The nanobody covered a face of a bacterial YgiT-type zinc finger domain-containing protein where strands lie beside a helix. The strands offered exposed backbone and several glutamates, and a hydrophobic patch stretched from them to the helix. All structures and binding outcomes described here came from computation rather than measurement.

Target sequence: MESCHICGSDKFTEELVNETFEIEGKLILVEGIPAKVCSRCGEITFSSETAENIRLMLNSNQKSQRKIEIDVFAFSA

Starting nanobody: QVQLVESGGGSVQAGGSLRLSCAASGNTNRIRVMGWFRQAPGKEREGVAALVTSDGSTYYADSVKGRFTVSLDNAKNTVYLQMNSLKPEDTALYYCAASNITPLNPSFIFLFYDYWGQGTQVTVSA

Modelled complex:
Amino acid sequence: MESCHICGSDKFTEELVNETFEIEGKLILVEGIPAKVCSRCGEITFSSETAENIRLMLNSNQKSQRKIEIDVFAFSA
Amino acid sequence: QVQLVESGGGSVQAGGSLRLSCAASGNTNRIRVMGWFRQAPGKEREGVAALVTSDGSTYYADSVKGRFTVSLDNAKNTVYLQMNSLKPEDTALYYCAASNITPLNPSFIFLFYDYWGQGTQVTVSA
């Protein structure tokens, strides 16, 4: 039986998660990543297969599904 | 198109120190993260230390915090791992790795590495 490497719990859920990466100064959002999530502490882990698929996707010239706009604010004091 | 060459491995008694070096060559201007990994016999490869090249941020596995320091010499494209207070449990084949990808969630700093060296052996005797 597996246990969470952070908190030791043996309770997990399988979820789809969204994560953001930076490559060459550009932000890339990957949606719907299969993940195992610790029910106790929320630690997210990916299988080796999932992690490799993300790496290959991010290094490809695959066209994005869509683009989103992000408002950028400068902190003003 | 990026080559990584590790050096500095060897044998040392527990409590001793070693400094590993990893020289990067080829098309290195896109590298965003440099990391050190290790693999002991019969165990899975694990992340040890990582450095983000843009801001110098460093990350460590809990098992090595306070004992290991990762650093970068940009002029030489060389990353170092200073290993102090070595324990027999640190015995492993140590790999240098590099990534073009910066995960914004630092929990994933030891994932998504594109380039790997061939490894250098570190042996720590009791």

Numbering is sequential along each chain rather than by an antibody scheme. At the start, the binder's CDR3 ran along target Thr20 to Glu22 and reached the helix around Arg55, while CDR1 met target Glu24. Each variant was built on the best design so far, the incumbent, and compared with it.

## Position 112

Swapping Phe112 to Tyr in CDR3 made predicted binding much weaker. The phenylalanine had rested against target Phe21, Phe46, Ala51, Ile54 and Arg55, whereas the variant could not be placed reliably on the target. Tyrosine adds only a hydroxyl, so this largely nonpolar site may have lacked room or a hydrogen-bonding partner for it.

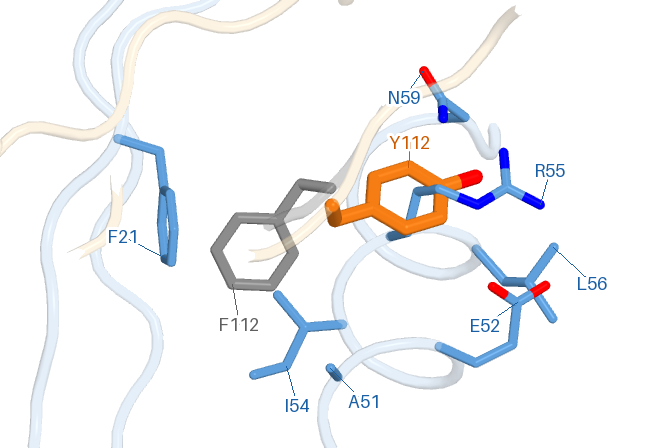
Phe112 to Tyr is overlaid on the incumbent's pose near Phe21, Ala51, Ile54 and Arg55, with the old side chain gray, the new one orange and target residues blue. Dashes in these pictures mark polar contacts in a single prediction; the text goes by what most predictions agree on, which may be fewer bonds.

## Positions 32, 105 and 112

The next variant combined Arg32 to Tyr in CDR1 with Asn105 to Tyr and Phe112 to Tyr, and predicted binding was again far weaker. Arg32 had only grazed target Glu24, and Asn105 target Glu19 and Thr20. No dependable pose emerged, but Tyr112 alone had already had that effect, so the other swaps could not be judged.

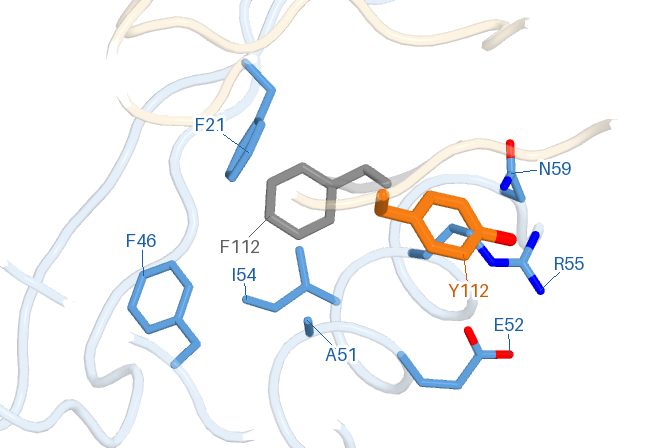
Phe112 to Tyr is overlaid on the incumbent's pose beside target Phe21, Phe46 and Ile54.

## Position 108

Predicted binding weakened when Phe108 was swapped to Trp. The phenylalanine had lain against target Glu19, Ile44 and Phe46. Tryptophan gave up Ile44, reached Ile33 and Ile54, and hydrogen-bonded to Glu19, as binder Asn105 now did too. Meanwhile binder Phe112 lost target Phe46. The larger ring may have crowded the loop, offsetting its new contacts.

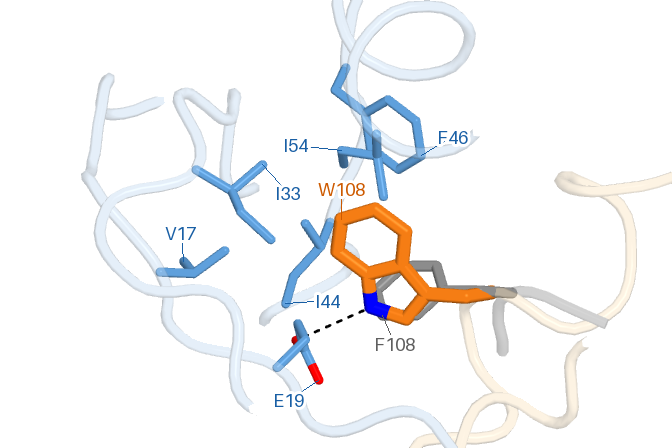
Phe108 to Trp is shown among target Glu19, Ile33, Ile44, Phe46 and Ile54.

## Positions 102, 104 and 108

Together, Thr102 to Ser, Leu104 to Phe and Phe108 to Arg left predicted binding essentially unchanged. Positions 102 and 104 kept their main-chain hydrogen bonds to target Glu22 and Thr20, which need no particular side chain. Ser102 added packing on Glu22, and Phe104 covered the same residues as leucine. Arg108 retained the old packing, adding a salt bridge to target Glu19 and a hydrogen bond to the Ile44 backbone. These additions brought no net gain, so the swaps were dropped.

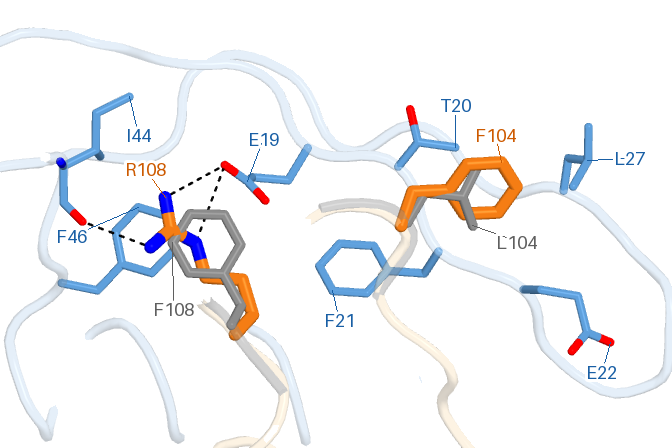
Leu104 to Phe and Phe108 to Arg appear with target Glu19 to Glu22, Leu27, Ile44 and Phe46.

## Position 32

Arg32 to Lys gave weaker predicted binding despite preserving the charge. Arginine had brushed target Glu24, while lysine made no lasting contact. Arginine's longer reach may have suited this acidic edge, though so faint a contact hardly explained the result.

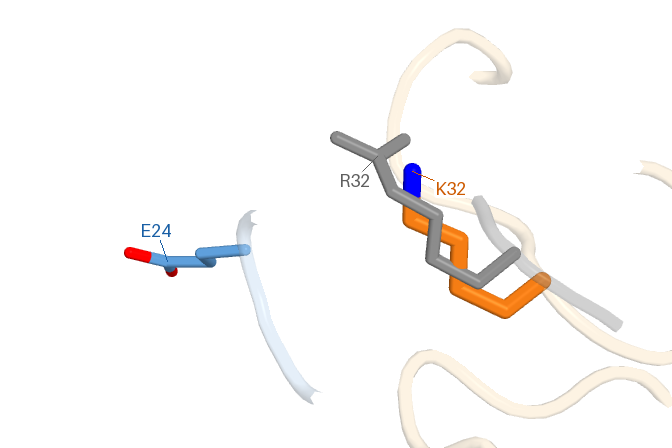
Arg32 to Lys is drawn with target Glu24.

## Position 30

With Arg30 swapped to Tyr in CDR1, predicted binding was weaker. Tyrosine still leaned on target Glu24 but could not replace arginine's salt bridge, the likeliest cause. CDR3 contacts also shifted: Leu111 gained target Ala51, while Ile101 lost Arg55 and Phe112 lost Phe46.

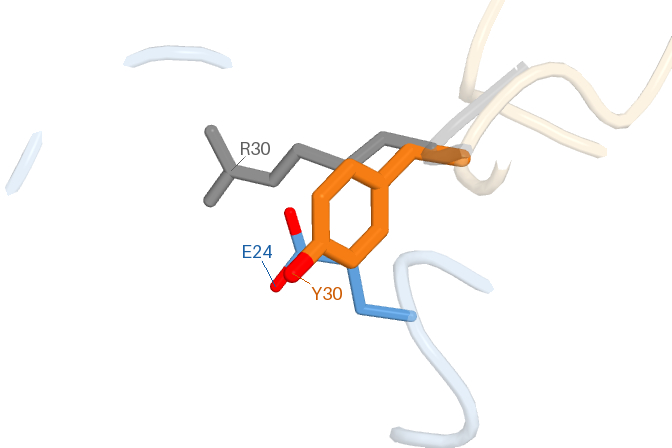
Arg30 to Tyr is shown beside target Glu24.

## Positions 101, 111 and 113

A variant carrying Ile101 to Met, Leu111 to Thr and Tyr113 to Asp was predicted to bind about as strongly as the incumbent. Methionine, also hydrophobic, matched isoleucine's contacts with target Phe21, Ile23, Arg55 and Leu58. Positions 111 and 113 only skimmed the target before and after, which may explain why polar residues were tolerated. Binder Arg32 settled against target Glu24, but the starting design remained the incumbent.

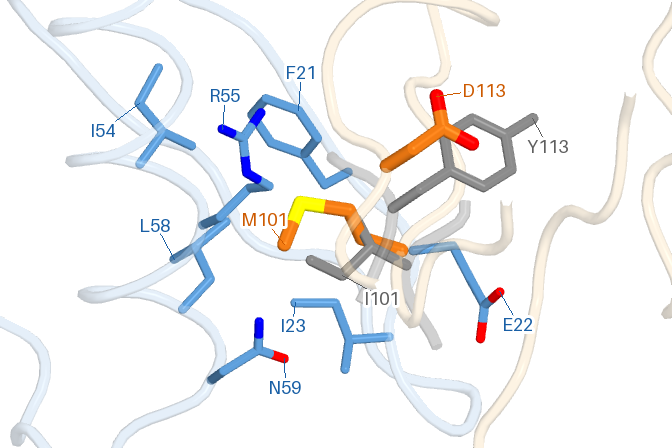
Ile101 to Met and Tyr113 to Asp appear near target Phe21, Ile23, Arg55 and Leu58.

## Position 102

Swapping Thr102 to Arg strengthened predicted binding. Threonine had held target Glu22 through the backbone alone. Arginine kept that hydrogen bond, laid its long side chain against the glutamate and formed a salt bridge with it. A positive charge plausibly suited this acidic strand, and the variant became the incumbent.

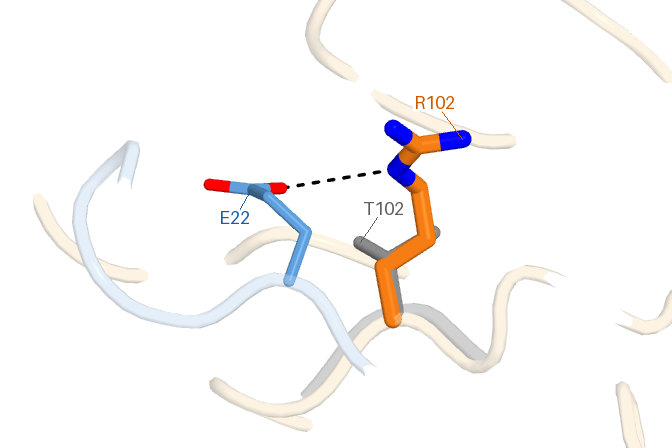
Thr102 to Arg is drawn with target Glu22.

## Positions 100, 112 and 114

Predicted binding became much weaker with Asn100 to Ile, Phe112 to Leu and Asp114 to Pro. Ile100 packed on target Ile23, which asparagine had scarcely reached, but Leu112 missed target Phe46. Proline forfeited aspartate's salt bridge to target Arg55 and hydrogen bond to Asn59. Elsewhere, CDR3 lost some packing and gained hydrogen bonds to target Glu19 and Ile44. The weakened hold on the helix probably mattered, although no single swap could be blamed.

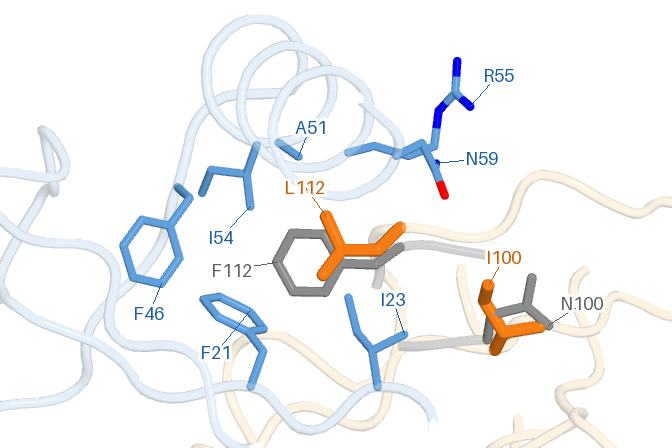
Phe112 to Leu and Asn100 to Ile are shown with target Phe21, Ile23, Phe46 and Arg55.

## Position 34

Met34 to Leu in CDR1 made little difference to predicted binding and was not kept. Neither side chain made steady contact with the target. The salt bridge from binder Arg102 to target Glu22 disappeared without evident cost, suggesting that arginine's advantage did not rest on that bond alone.

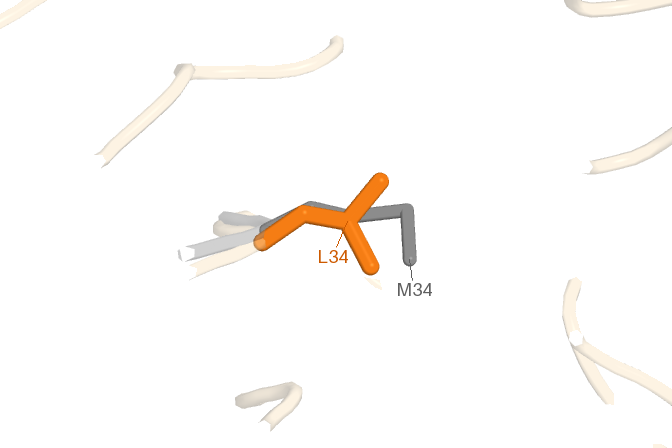
Met34 to Leu is shown with no target residue close enough to draw.

## Position 103

After Pro103 was swapped to Leu, predicted binding was far weaker. Proline had sat against target Phe21, and the variant had no convincing pose. Because proline restricts the backbone, it may have held its neighbours at 102 and 104 in shape for pairing with the target strand.

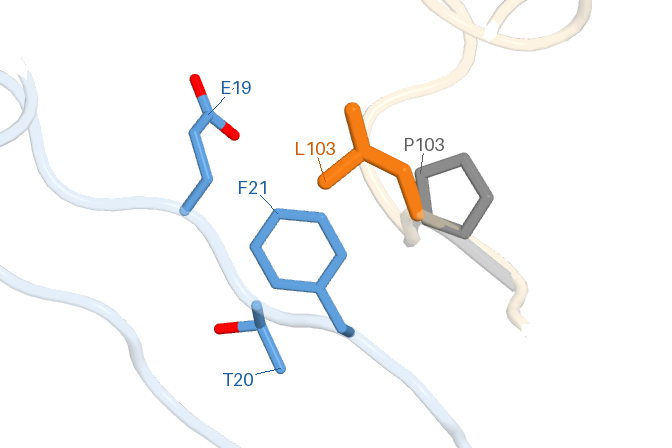
Pro103 to Leu appears beside target Glu19, Thr20 and Phe21.

## Position 112 with Arg102 present

Phe112 to Tyr, now made in the Arg102 incumbent, once more weakened predicted binding greatly. Phenylalanine's packing between target Phe21 and the helix again gave way to an uncertain pose. The improvement along the strand apparently could not compensate for a hydroxyl here.

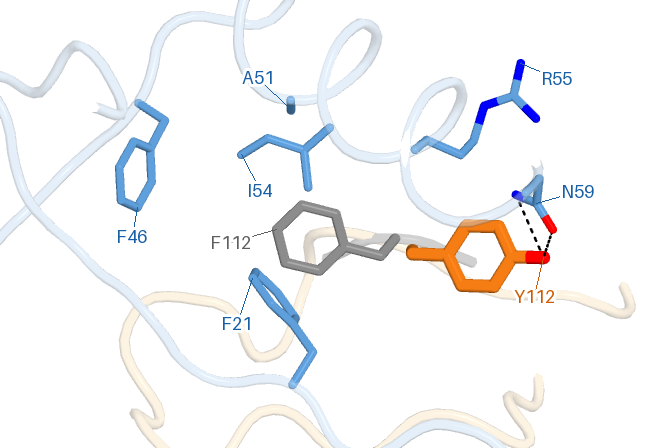
Phe112 to Tyr is shown among target Phe21, Phe46, Ala51, Ile54 and Arg55.

## Positions 111, 112 and 114

Leu111 to Val, Phe112 to Pro and Asp114 to Asn together produced weaker predicted binding. Pro112 largely left the hydrophobic patch, but Val111 packed on target Phe46, Ala51 and Ile54, and binder Phe108 reached target Phe21. That partial substitution may have limited the damage. Neutral Asn114 kept the hydrogen bond to target Asn59 without the Arg55 salt bridge. Binder Arg32 also lost a salt bridge that it had made to target Glu22 in the incumbent.

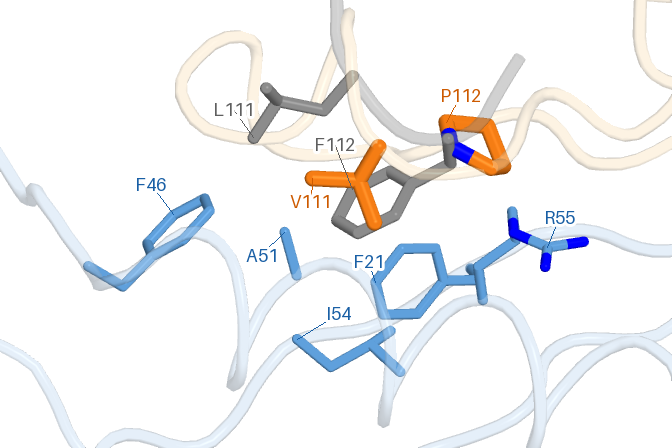
Phe112 to Pro and Leu111 to Val are drawn with target Phe21, Phe46, Ala51 and Ile54.

## Positions 100, 104 and 108

Combining Asn100 to Phe, Leu104 to Ile and Phe108 to Leu made predicted binding stronger. Phe100, like asparagine, hardly touched target Glu22 and Ile23. Ile104 kept the backbone bond to target Thr20 and the packing on Thr20, Phe21 and Leu27, but released Glu22. Leu108 held target Glu19 and Phe46 while releasing Ile44.

Elsewhere, binder Asn105 gained a hydrogen bond to target Glu19 and Leu111 packed on Ala51, while Ile101 lost Arg55 and Phe112 lost Phe46. Each of these shifts had also appeared in weaker variants, so they did not explain the gain. The loop may simply have fitted better, and all three swaps were carried forward with none individually credited.

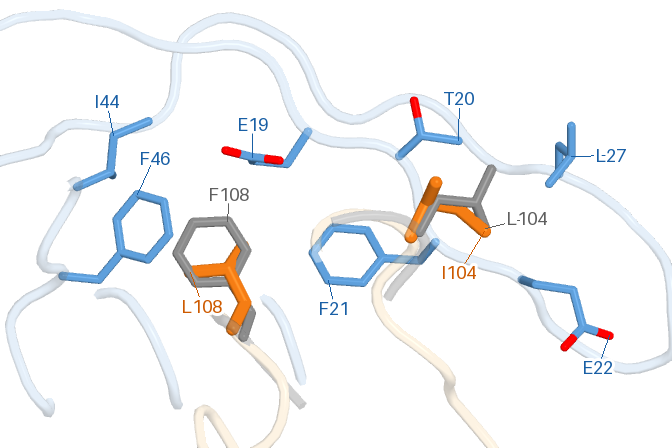
Leu104 to Ile and Phe108 to Leu appear with target Glu19, Thr20, Phe21, Leu27 and Phe46.

## Positions 100, 103 and 112

The variant with Phe100 to Leu, Pro103 to Asn and Phe112 to Ile had much weaker predicted binding. Contacts changed little: Leu100 remained peripheral, Asn103 still met target Phe21, and Ile112 lost only target Ala51. Losing proline's rigidity or the aromatic ring's shape could have been responsible, but these swaps were not separated.

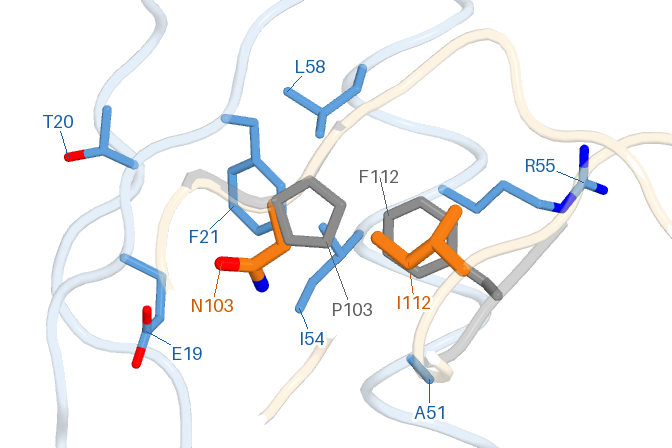
Phe112 to Ile and Pro103 to Asn are shown near target Phe21, Ala51, Ile54 and Arg55.

## Positions 111, 113 and 114

Leu111 to Trp, Tyr113 to Ser and Asp114 to Gln left predicted binding far weaker. Trp111 kept leucine's packing on target Phe46 and Ala51 and added a backbone hydrogen bond with Arg55, which binder Ile101 also regained. Ser113 stayed marginal. Gln114 lost both the salt bridge to target Arg55 and the hydrogen bond to Asn59. That loss was a plausible cause, although tryptophan's bulk may have contributed.

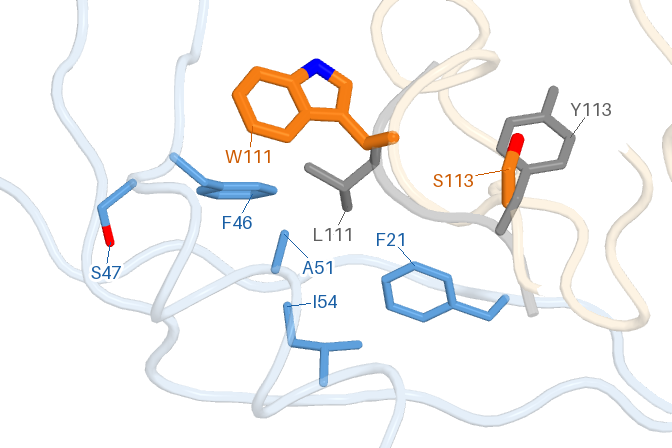
Leu111 to Trp and Tyr113 to Ser are drawn with target Phe21, Phe46, Ala51 and Ile54.

## What the target favored

The best design carried Asn100 to Phe, Thr102 to Arg, Leu104 to Ile and Phe108 to Leu. Its interface was modelled with confidence, and its predicted binding was much stronger than the starting nanobody's.

Final nanobody: QVQLVESGGGSVQAGGSLRLSCAASGNTNRIRVMGWFRQAPGKEREGVAALVTSDGSTYYADSVKGRFTVSLDNAKNTVYLQMNSLKPEDTALYYCAASFIRPINPSLIFLFYDYWGQGTQVTVSA

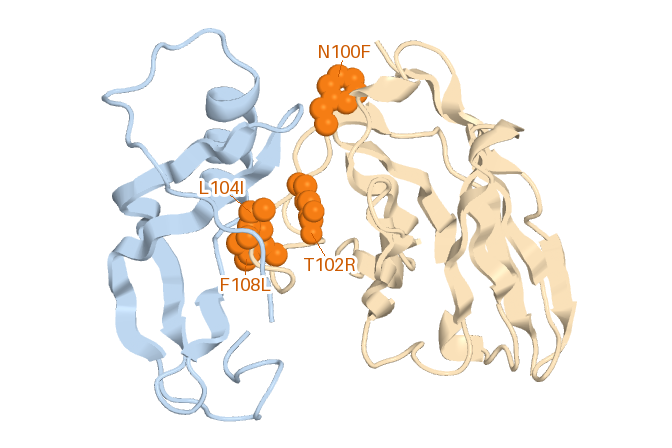
The final complex is shown with the target pale blue, the binder pale orange and the changed side chains as orange spheres.

The predictions favored a CDR3 that paired its backbone with target Thr20 and Glu22 while covering Phe21 and the adjoining helix. Binder Phe112 and Pro103 appeared central, since every variant replacing either had weaker predicted binding. Hydrophobic residues suited 101 and 104. Position 108 accepted several side chains, with leucine in the best combination alongside Phe100.

Around that core, the predictions favored complementary charge: binder Arg30 at target Glu24, Arg32 and Arg102 near Glu22, and Asp114 at Arg55 and Asn59, though Asp114 was only ever replaced alongside other swaps. They argued against a hydroxyl at 112, tryptophan at 108, and giving up the proline or the CDR1 arginines. Extra contacts alone did not reliably strengthen predicted binding.